Client: The target is baculoviral IAP repeat-containing protein 5-like, from Myrmicinae.

Target sequence: MIIAEIPNTTSYFWKRNRSATYSSWPFKDSDKCNAERMADAGFYVVGDSNEPDLVECFMCGGQFSGWKPDDDPWRKHMKEYPLICPFVRFNKPDENKWSIKELCSLCKEYNIKVDMDNVKESLAKVRADTERIMHKQSIDRILNQDKYRKRPYRIINV

Starting minibinder: MELTKEIVKEIKENYSEEESFEILKSGEPSEDFSPEAREELAFLQQFSLDDIQSAEDAREVLDLLS

Backbone model:
Amino acid sequence: MIIAEIPNTTSYFWKRNRSATYSSWPFKDSDKCNAERMADAGFYVVGDSNEPDLVECFMCGGQFSGWKPDDDPWRKHMKEYPLICPFVRFNKPDENKWSIKELCSLCKEYNIKVDMDNVKESLAKVRADTERIMHKQSIDRILNQDKYRKRPYRIINV
Amino acid sequence: MELTKEIVKEIKENYSEEESFEILKSGEPSEDFSPEAREELAFLQQFSLDDIQSAEDAREVLDLLS
């Protein structure tokens, strides 16, 4: 019933793709928040030159910035989202040590997240369309006040 | 690239649960496997197979990846 479809090779589900986002990372390999540890913790860079240390978790979508050299990314992730993030609950950040059943379990969680993101995107489009329509109706009322005095409706006796 | 769909399809269509277990544990492709299925089998072998200990375990994994 629930499918553990393995994410596409380009997905941020995979550490190598998260690691690839750190080309301009402002911390050194000697820092606790170095790129490798950041990628292990589930993070990939989403910030630009204005926020160069802004990252996002591939699983929960949690965003973090304001990193210091002695911050441990996994500790910070666990502290802020201990029960919400499925990757934190999974508690096995080293991809190289996963068993096949552990991979399947995490893929199920990731597929649920992808489905929820699609639902959220669909709802955001509906909300944006609704706000655009309501704004237009407000403008139309200002410009054509007489048109909005009466609403047509019918009374139906059952 | 669909990472497991060809190998799961070929195994589920052509092999018993016992044969599926042996294929997954050994990593030895059948001569009949397509190039895509061979690559996908090699991909699956990057992960520890220690928690596959029976034909039923193999079936469960293959069902999850379908």

Consultant: All structures here are computed, and every statement about binding comes from those predictions rather than from measurement.

Client: The first trial is Thr4Val, in a binder loop where the threonine rests against the target's Ile6. Is it expected to enhance or reduce affinity?

Consultant: It is expected to enhance it, so it becomes the running best. Valine keeps the same contact. It replaces a hydroxyl with a methyl, which probably suits a nonpolar neighbor like isoleucine.

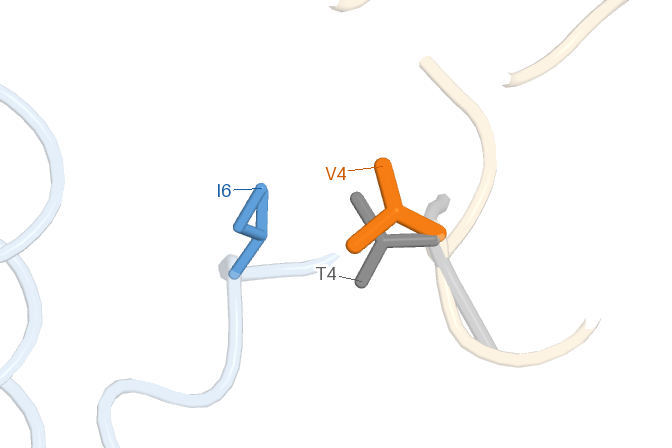
Thr4Val beside the target's Ile6, with the old side chain in gray, the new one in orange and target residues in blue. Only one of the repeated predictions is pictured each time, with dashes for its possible hydrogen bonds; the description keeps to bonds found in a majority of the models.

Client: Next, Glu2Ile with Leu64Trp. The binder's Glu2 has no stable target contact, while Leu64, in helix 4, makes a backbone hydrogen bond with the target's Ala4. Does the pair sacrifice binding strength?

Consultant: Yes, predicted strength falls, and both are dropped. Ile2 only grazes the target's Ile6. Trp64 keeps the hydrogen bond and spreads over the target's Met1, Lys101, Cys104 and Lys108, and the binder's Glu60 gains a salt bridge to that Lys101. The added contacts don't explain the decline, and either mutation could be responsible.

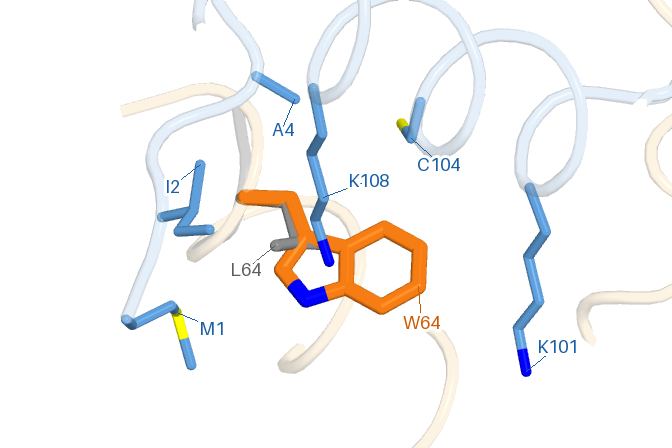
Leu64Trp with the target's Met1, Ile2, Ala4, Lys101, Cys104 and Lys108.

Client: Glu28Lys and Gln46Arg change a loop residue and a helix 3 residue, neither steadily touching the target. Would this be a stronger or weaker candidate?

Consultant: Stronger, the prediction suggests, and both join the running best. Arg46 forms a salt bridge with the target's Glu95, and the binder's Leu3 now reaches the target's Trp14. Lys28 makes no lasting contact. The new charge pair is a plausible cause, though neither mutation is tried alone.

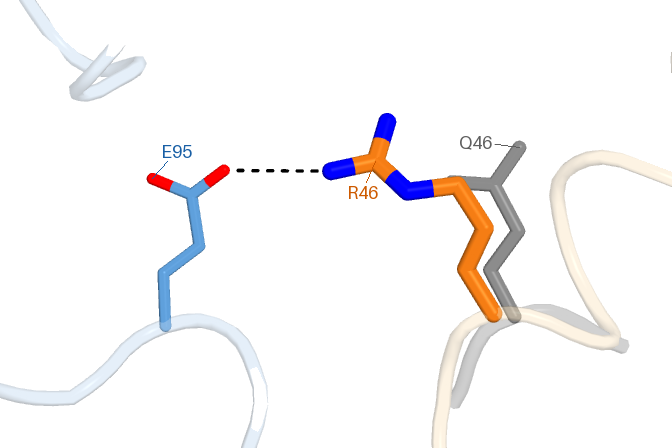
Gln46Arg with the target's Glu95.

Client: The binder's Phe43, in helix 3, lies against the target's Ile6 and Trp14. Should I expect Phe43Leu to boost binding?

Consultant: No, expect a steep decline, so the phenylalanine stays. Leucine holds neither contact. It is still hydrophobic, but apparently lacks the reach and flat face needed to cover these residues.

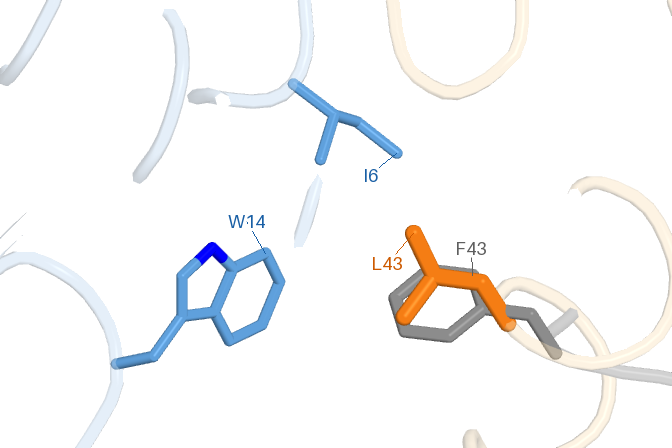
Phe43Leu with the target's Ile6 and Trp14.

Client: Now Ile11Leu, Leu64Glu and Leu65Met together. Ile11, in helix 1, has no steady target contact. Leu64 bonds through its backbone to the target's Ala4 and leans on Lys108, while Leu65 touches the target's Ile6 and Cys104. Do they weaken the interaction?

Consultant: No, the modelled interaction tightens, and all three are carried forward. Glu64 preserves the leucine's contacts and adds a salt bridge to the target's Lys108. Met65 keeps the same partners, and Leu11 stays off the interface. An acid beside a lysine makes chemical sense, but the gain belongs to the set.

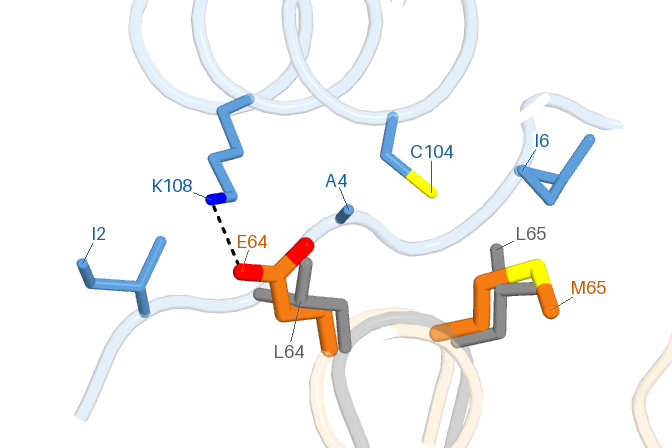
Leu64Glu and Leu65Met with the target's Ile2, Ala4, Ile6, Cys104 and Lys108.

Client: Glu2Lys reverses the charge of a binder loop residue with no regular target partner. Is it expected to enhance or reduce affinity?

Consultant: It is expected to reduce it sharply, and is discarded. Lys2 settles against the target's Glu5, which looks favorable, so the contacts don't explain this. Both variants that replace the binder's Glu2 fare worse, hinting that it has an indirect role.

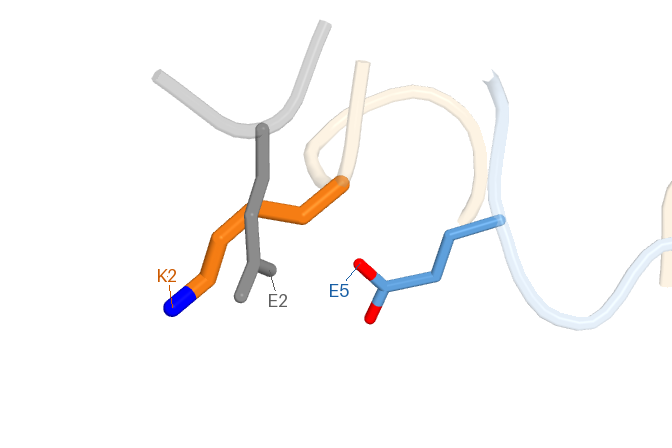
Glu2Lys with the target's Glu5.

Client: The binder's Phe47, in a loop, nestles among the target's Trp14, Trp98, Ile100 and Leu103. Does Phe47Trp sacrifice binding strength?

Consultant: Yes, a great deal of predicted strength is lost, so Phe47 remains. The binder shifts, leaving Trp47 without a firm contact. Its Asp51 also loses a backbone hydrogen bond to the target's Lys101, and its Met65 leaves the target's Ile6. The larger ring probably doesn't fit this hydrophobic pocket.

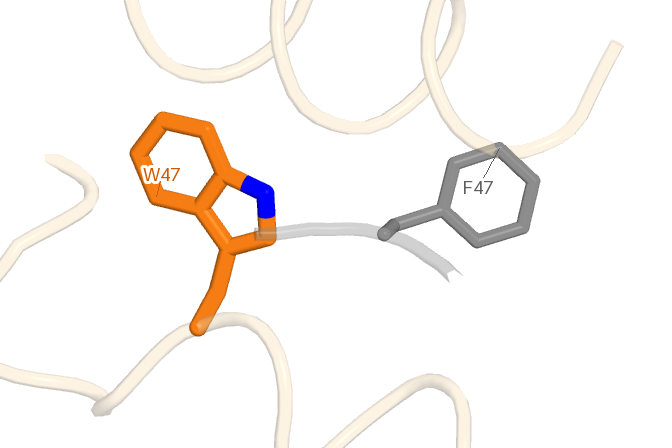
Phe47Trp, with the earlier binder overlaid on the variant's pose.

Client: Glu22Gln removes a charge in binder helix 2, where the glutamate makes no steady target contact. A stronger or weaker candidate?

Consultant: Neither; it seems about equivalent in the model, and the running best stands. Glutamine also stays clear of the target, so this charge appears to matter little.

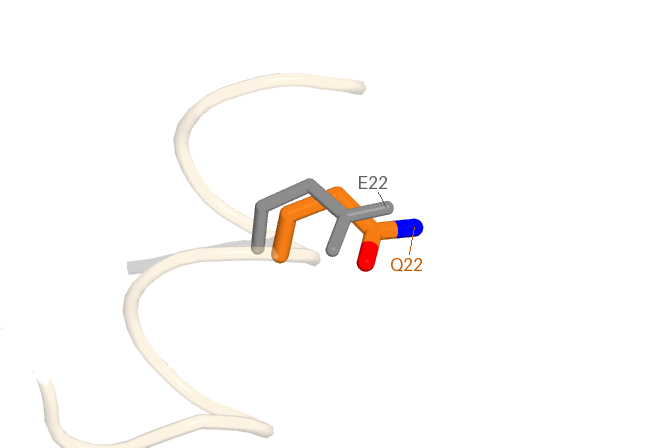
Glu22Gln, with no target residue near enough to draw.

Client: Glu17, in the same helix, also lacks a target partner. Should I expect Glu17Asp to boost binding?

Consultant: No, expect essentially no change, and it isn't adopted. Aspartate keeps the charge on a shorter side chain, and the target presumably lies too far away for that to count.

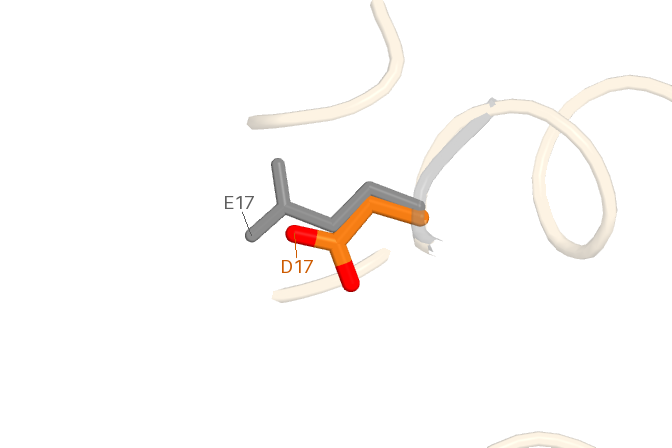
Glu17Asp, with no target residue close by.

Client: The binder's loop residue Asp51 hydrogen-bonds to the target's Ser99 and to the backbone of Lys101, and also rests against that lysine. Does Asp51Gln weaken the interaction?

Consultant: Yes, the predicted interaction is much weaker, so Asp51 stays. The variant has no reliable docked position from which to read contacts. A short, charged carboxylate probably suits the serine hydroxyl and nearby backbone in a way a longer, neutral amide cannot.

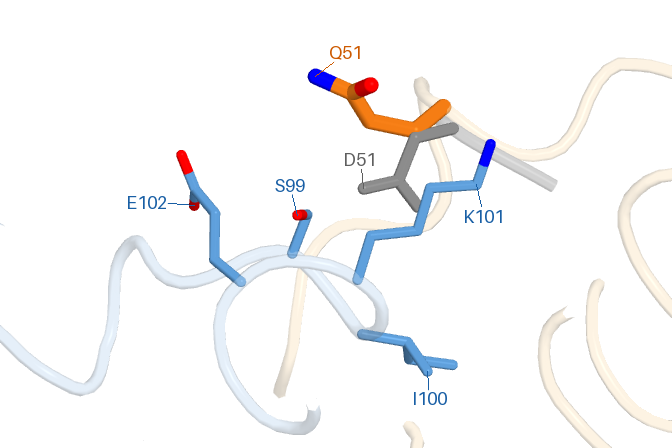
Asp51Gln with the target's Ser99, Ile100, Lys101 and Glu102.

Client: Consider Phe47Tyr, Ser48Tyr and Glu64Leu. Phe47 fills the target's hydrophobic pocket. Ser48, in the same loop, pairs backbones with the target's Trp98 and Ile100 and touches Ser99. Glu64 engages the target's Ala4 and Lys108. Are these expected to enhance or reduce affinity?

Consultant: They are expected to reduce it greatly, and none is kept. The model cannot place this binder with confidence. A hydroxyl in the pocket, crowding at the paired backbones or the loss of the salt bridge could each contribute.

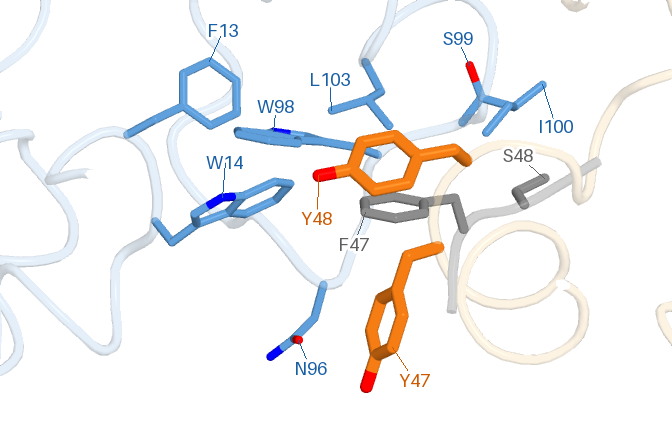
Phe47Tyr and Ser48Tyr overlaid on the earlier pose, with the target's Phe13, Trp14, Asn96, Trp98, Ser99, Ile100 and Leu103.

Client: Phe33Met and Gln53Glu fall in binder loops, and Gln45Asn in helix 3. None of the old residues consistently touches the target. Does this trio sacrifice binding strength?

Consultant: Yes, predicted strength drops, and the running best is unchanged. The replacements don't engage the target either, so contacts offer no explanation. An effect on the binder's own fold is possible.

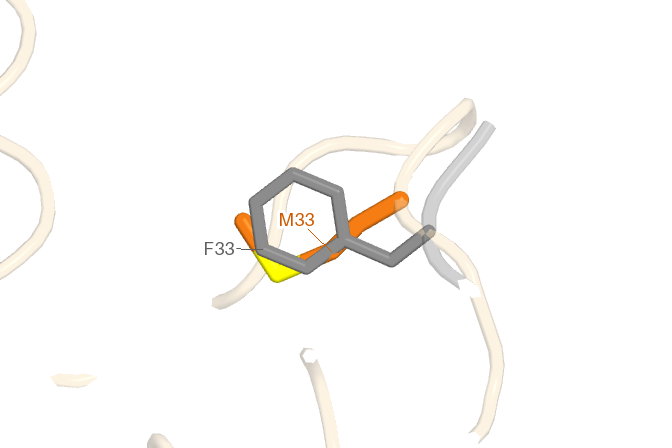
Phe33Met, with no target residue within drawing range.

Client: The binder's Met65, in helix 4, sits against the target's Ile6 and Cys104. Would Met65Tyr be a stronger or weaker candidate?

Consultant: Far weaker, by prediction, so methionine stays. Tyrosine keeps those partners, adds the target's Ala4 and Ile100, and hydrogen-bonds to the backbone at Ile100 and Cys104. The binder's Glu64 also gains contact with that cysteine. None of this accounts for the loss, although a rigid, polar-tipped ring may strain a site that accommodates leucine and methionine.

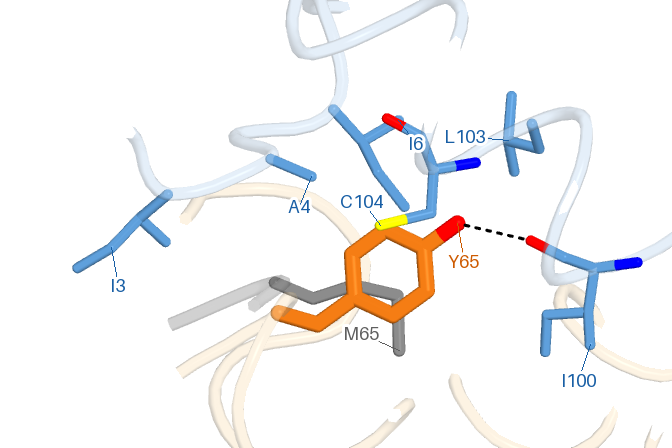
Met65Tyr with the target's Ile3, Ala4, Ile6, Ile100, Leu103 and Cys104.

Client: Lys12Leu, in helix 1, comes with Glu22Gln again. Neither original residue has a steady target contact. Should I expect a boost in binding?

Consultant: No, expect a large decline, and both are left behind. Neither new residue engages the target, yet the binder moves. Its Val4 loses the target's Ile6, and its Asp51 loses a hydrogen bond to the backbone of the target's Lys101. Since Glu22Gln alone changes little, suspicion falls on Lys12Leu, perhaps acting through the binder's fold.

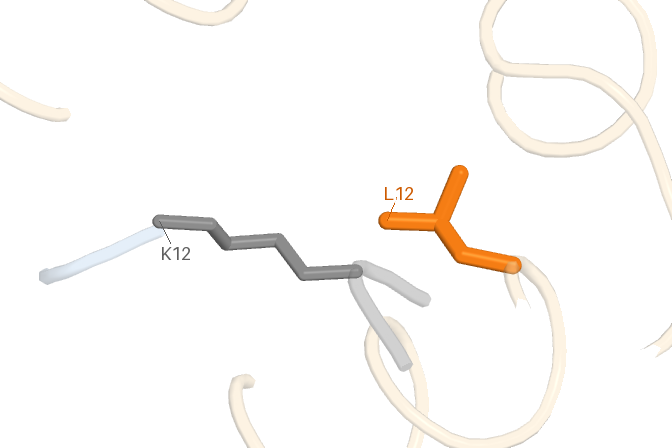
Lys12Leu, with the earlier binder superimposed on the variant's pose.

Client: Take Phe43Gln, Arg46Asn and Glu64Asp. On the target, Phe43 covers Ile6 and Trp14, Arg46 pairs with Glu95, and Glu64 meets Ala4 and Lys108. Do these mutations weaken the interaction?

Consultant: Yes, severely in the model, which finds no trustworthy arrangement, so all are rejected. They remove an aromatic ring, neutralize one salt-bridge partner and shorten another. Losing Phe43 might suffice, given the leucine result, but this trial cannot separate the effects.

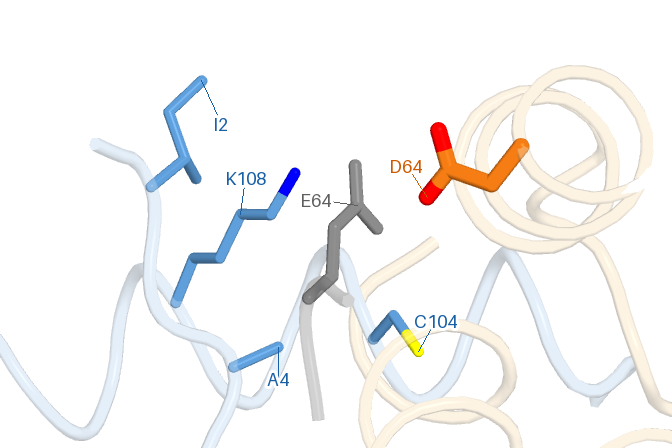
Glu64Asp overlaid on the earlier pose, with the target's Ile2, Ala4, Cys104 and Lys108.

Client: Glu17Asp returns with Ala55Pro, in helix 4. Neither binder position holds a target contact. Is the pair expected to enhance or reduce affinity?

Consultant: It is expected to do neither, and the running best stands. Both new residues remain off the interface. Proline often disrupts helices, but may be tolerated here because it sits near the helix's start.

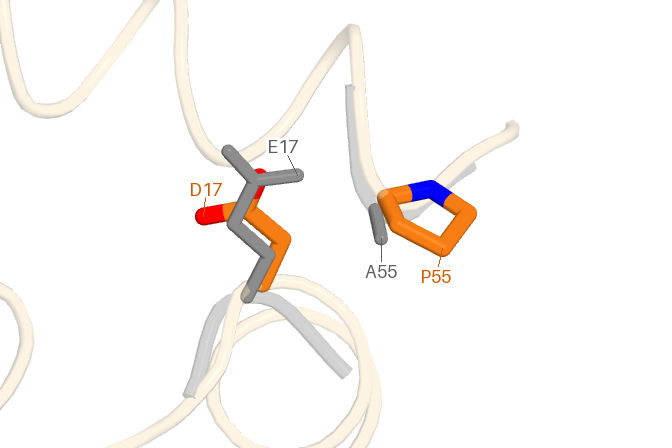
Glu17Asp and Ala55Pro, with no target residue nearby.

Client: What about Ile52Phe with Met65Arg? The binder's loop residue Ile52 touches the target's Ile100, and Met65 touches the target's Ile6 and Cys104. Do they sacrifice binding strength?

Consultant: Yes, predicted strength falls steeply, and neither is retained. No dependable binding position emerges. Arginine brings charge to a nonpolar patch, and phenylalanine may crowd the target's Ile100; either could be the cause.

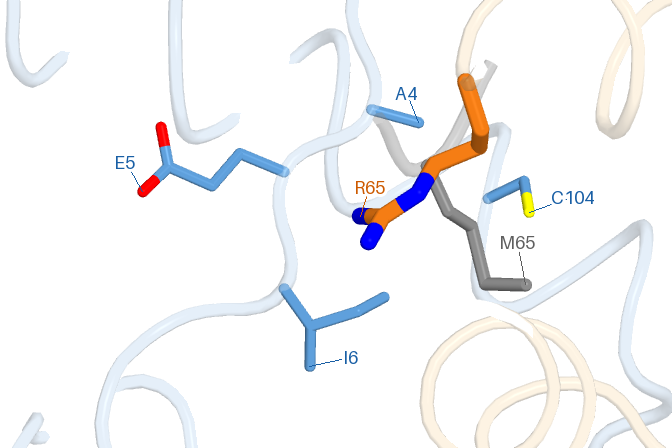
Met65Arg overlaid on the earlier pose, with the target's Ala4, Glu5, Ile6 and Cys104.

Client: Which design comes out best overall?

Consultant: The one carrying Thr4Val, Ile11Leu, Glu28Lys, Gln46Arg, Leu64Glu and Leu65Met. It is predicted to bind far better than the start, with a confidently modelled interface.

Final sequence: MELVKEIVKELKENYSEEESFEILKSGKPSEDFSPEAREELAFLQRFSLDDIQSAEDAREVLDEMS

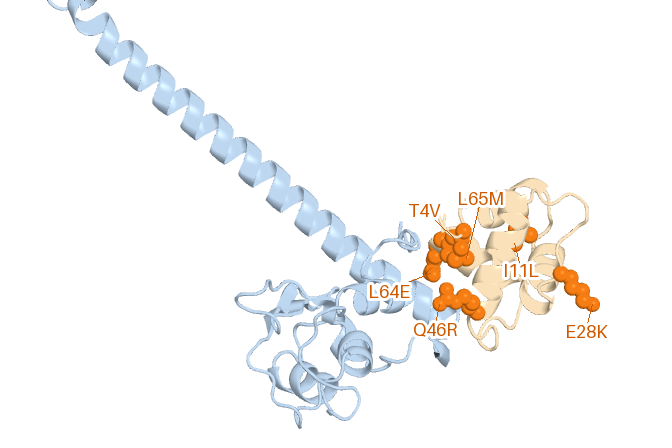
The final complex, with the target in pale blue, the binder in pale orange and side chains that differ from the start as orange spheres.

Client: So what does this target want from a binder?

Consultant: The predictions favor a closely fitted hydrophobic core. That means phenylalanine at binder position 43, over the target's Ile6 and Trp14, and at 47, among the target's Trp14, Trp98, Ile100 and Leu103. Aliphatic side chains surround them: the binder's Leu3, Val4 and Met65 on the target's Ile6, and its Leu49 and Ile52 on the target's Ile100.

They also favor keeping the binder's Ser48 backbone pairing and its short, acidic Asp51 along the target's stretch from Trp98 to Lys101. Complementary charges complete the best design, with the binder's Arg46, Asp57 and Glu64 facing the target's Glu95, Lys101 and Lys108, respectively.

The predictions argue against a smaller side chain at binder position 43, a larger ring at 47, glutamine at 51 and tyrosine at 65. They also suggest caution with the binder's Glu2 and Lys12, even though neither steadily touches the target. Extra contacts alone are a poor guide to predicted affinity here.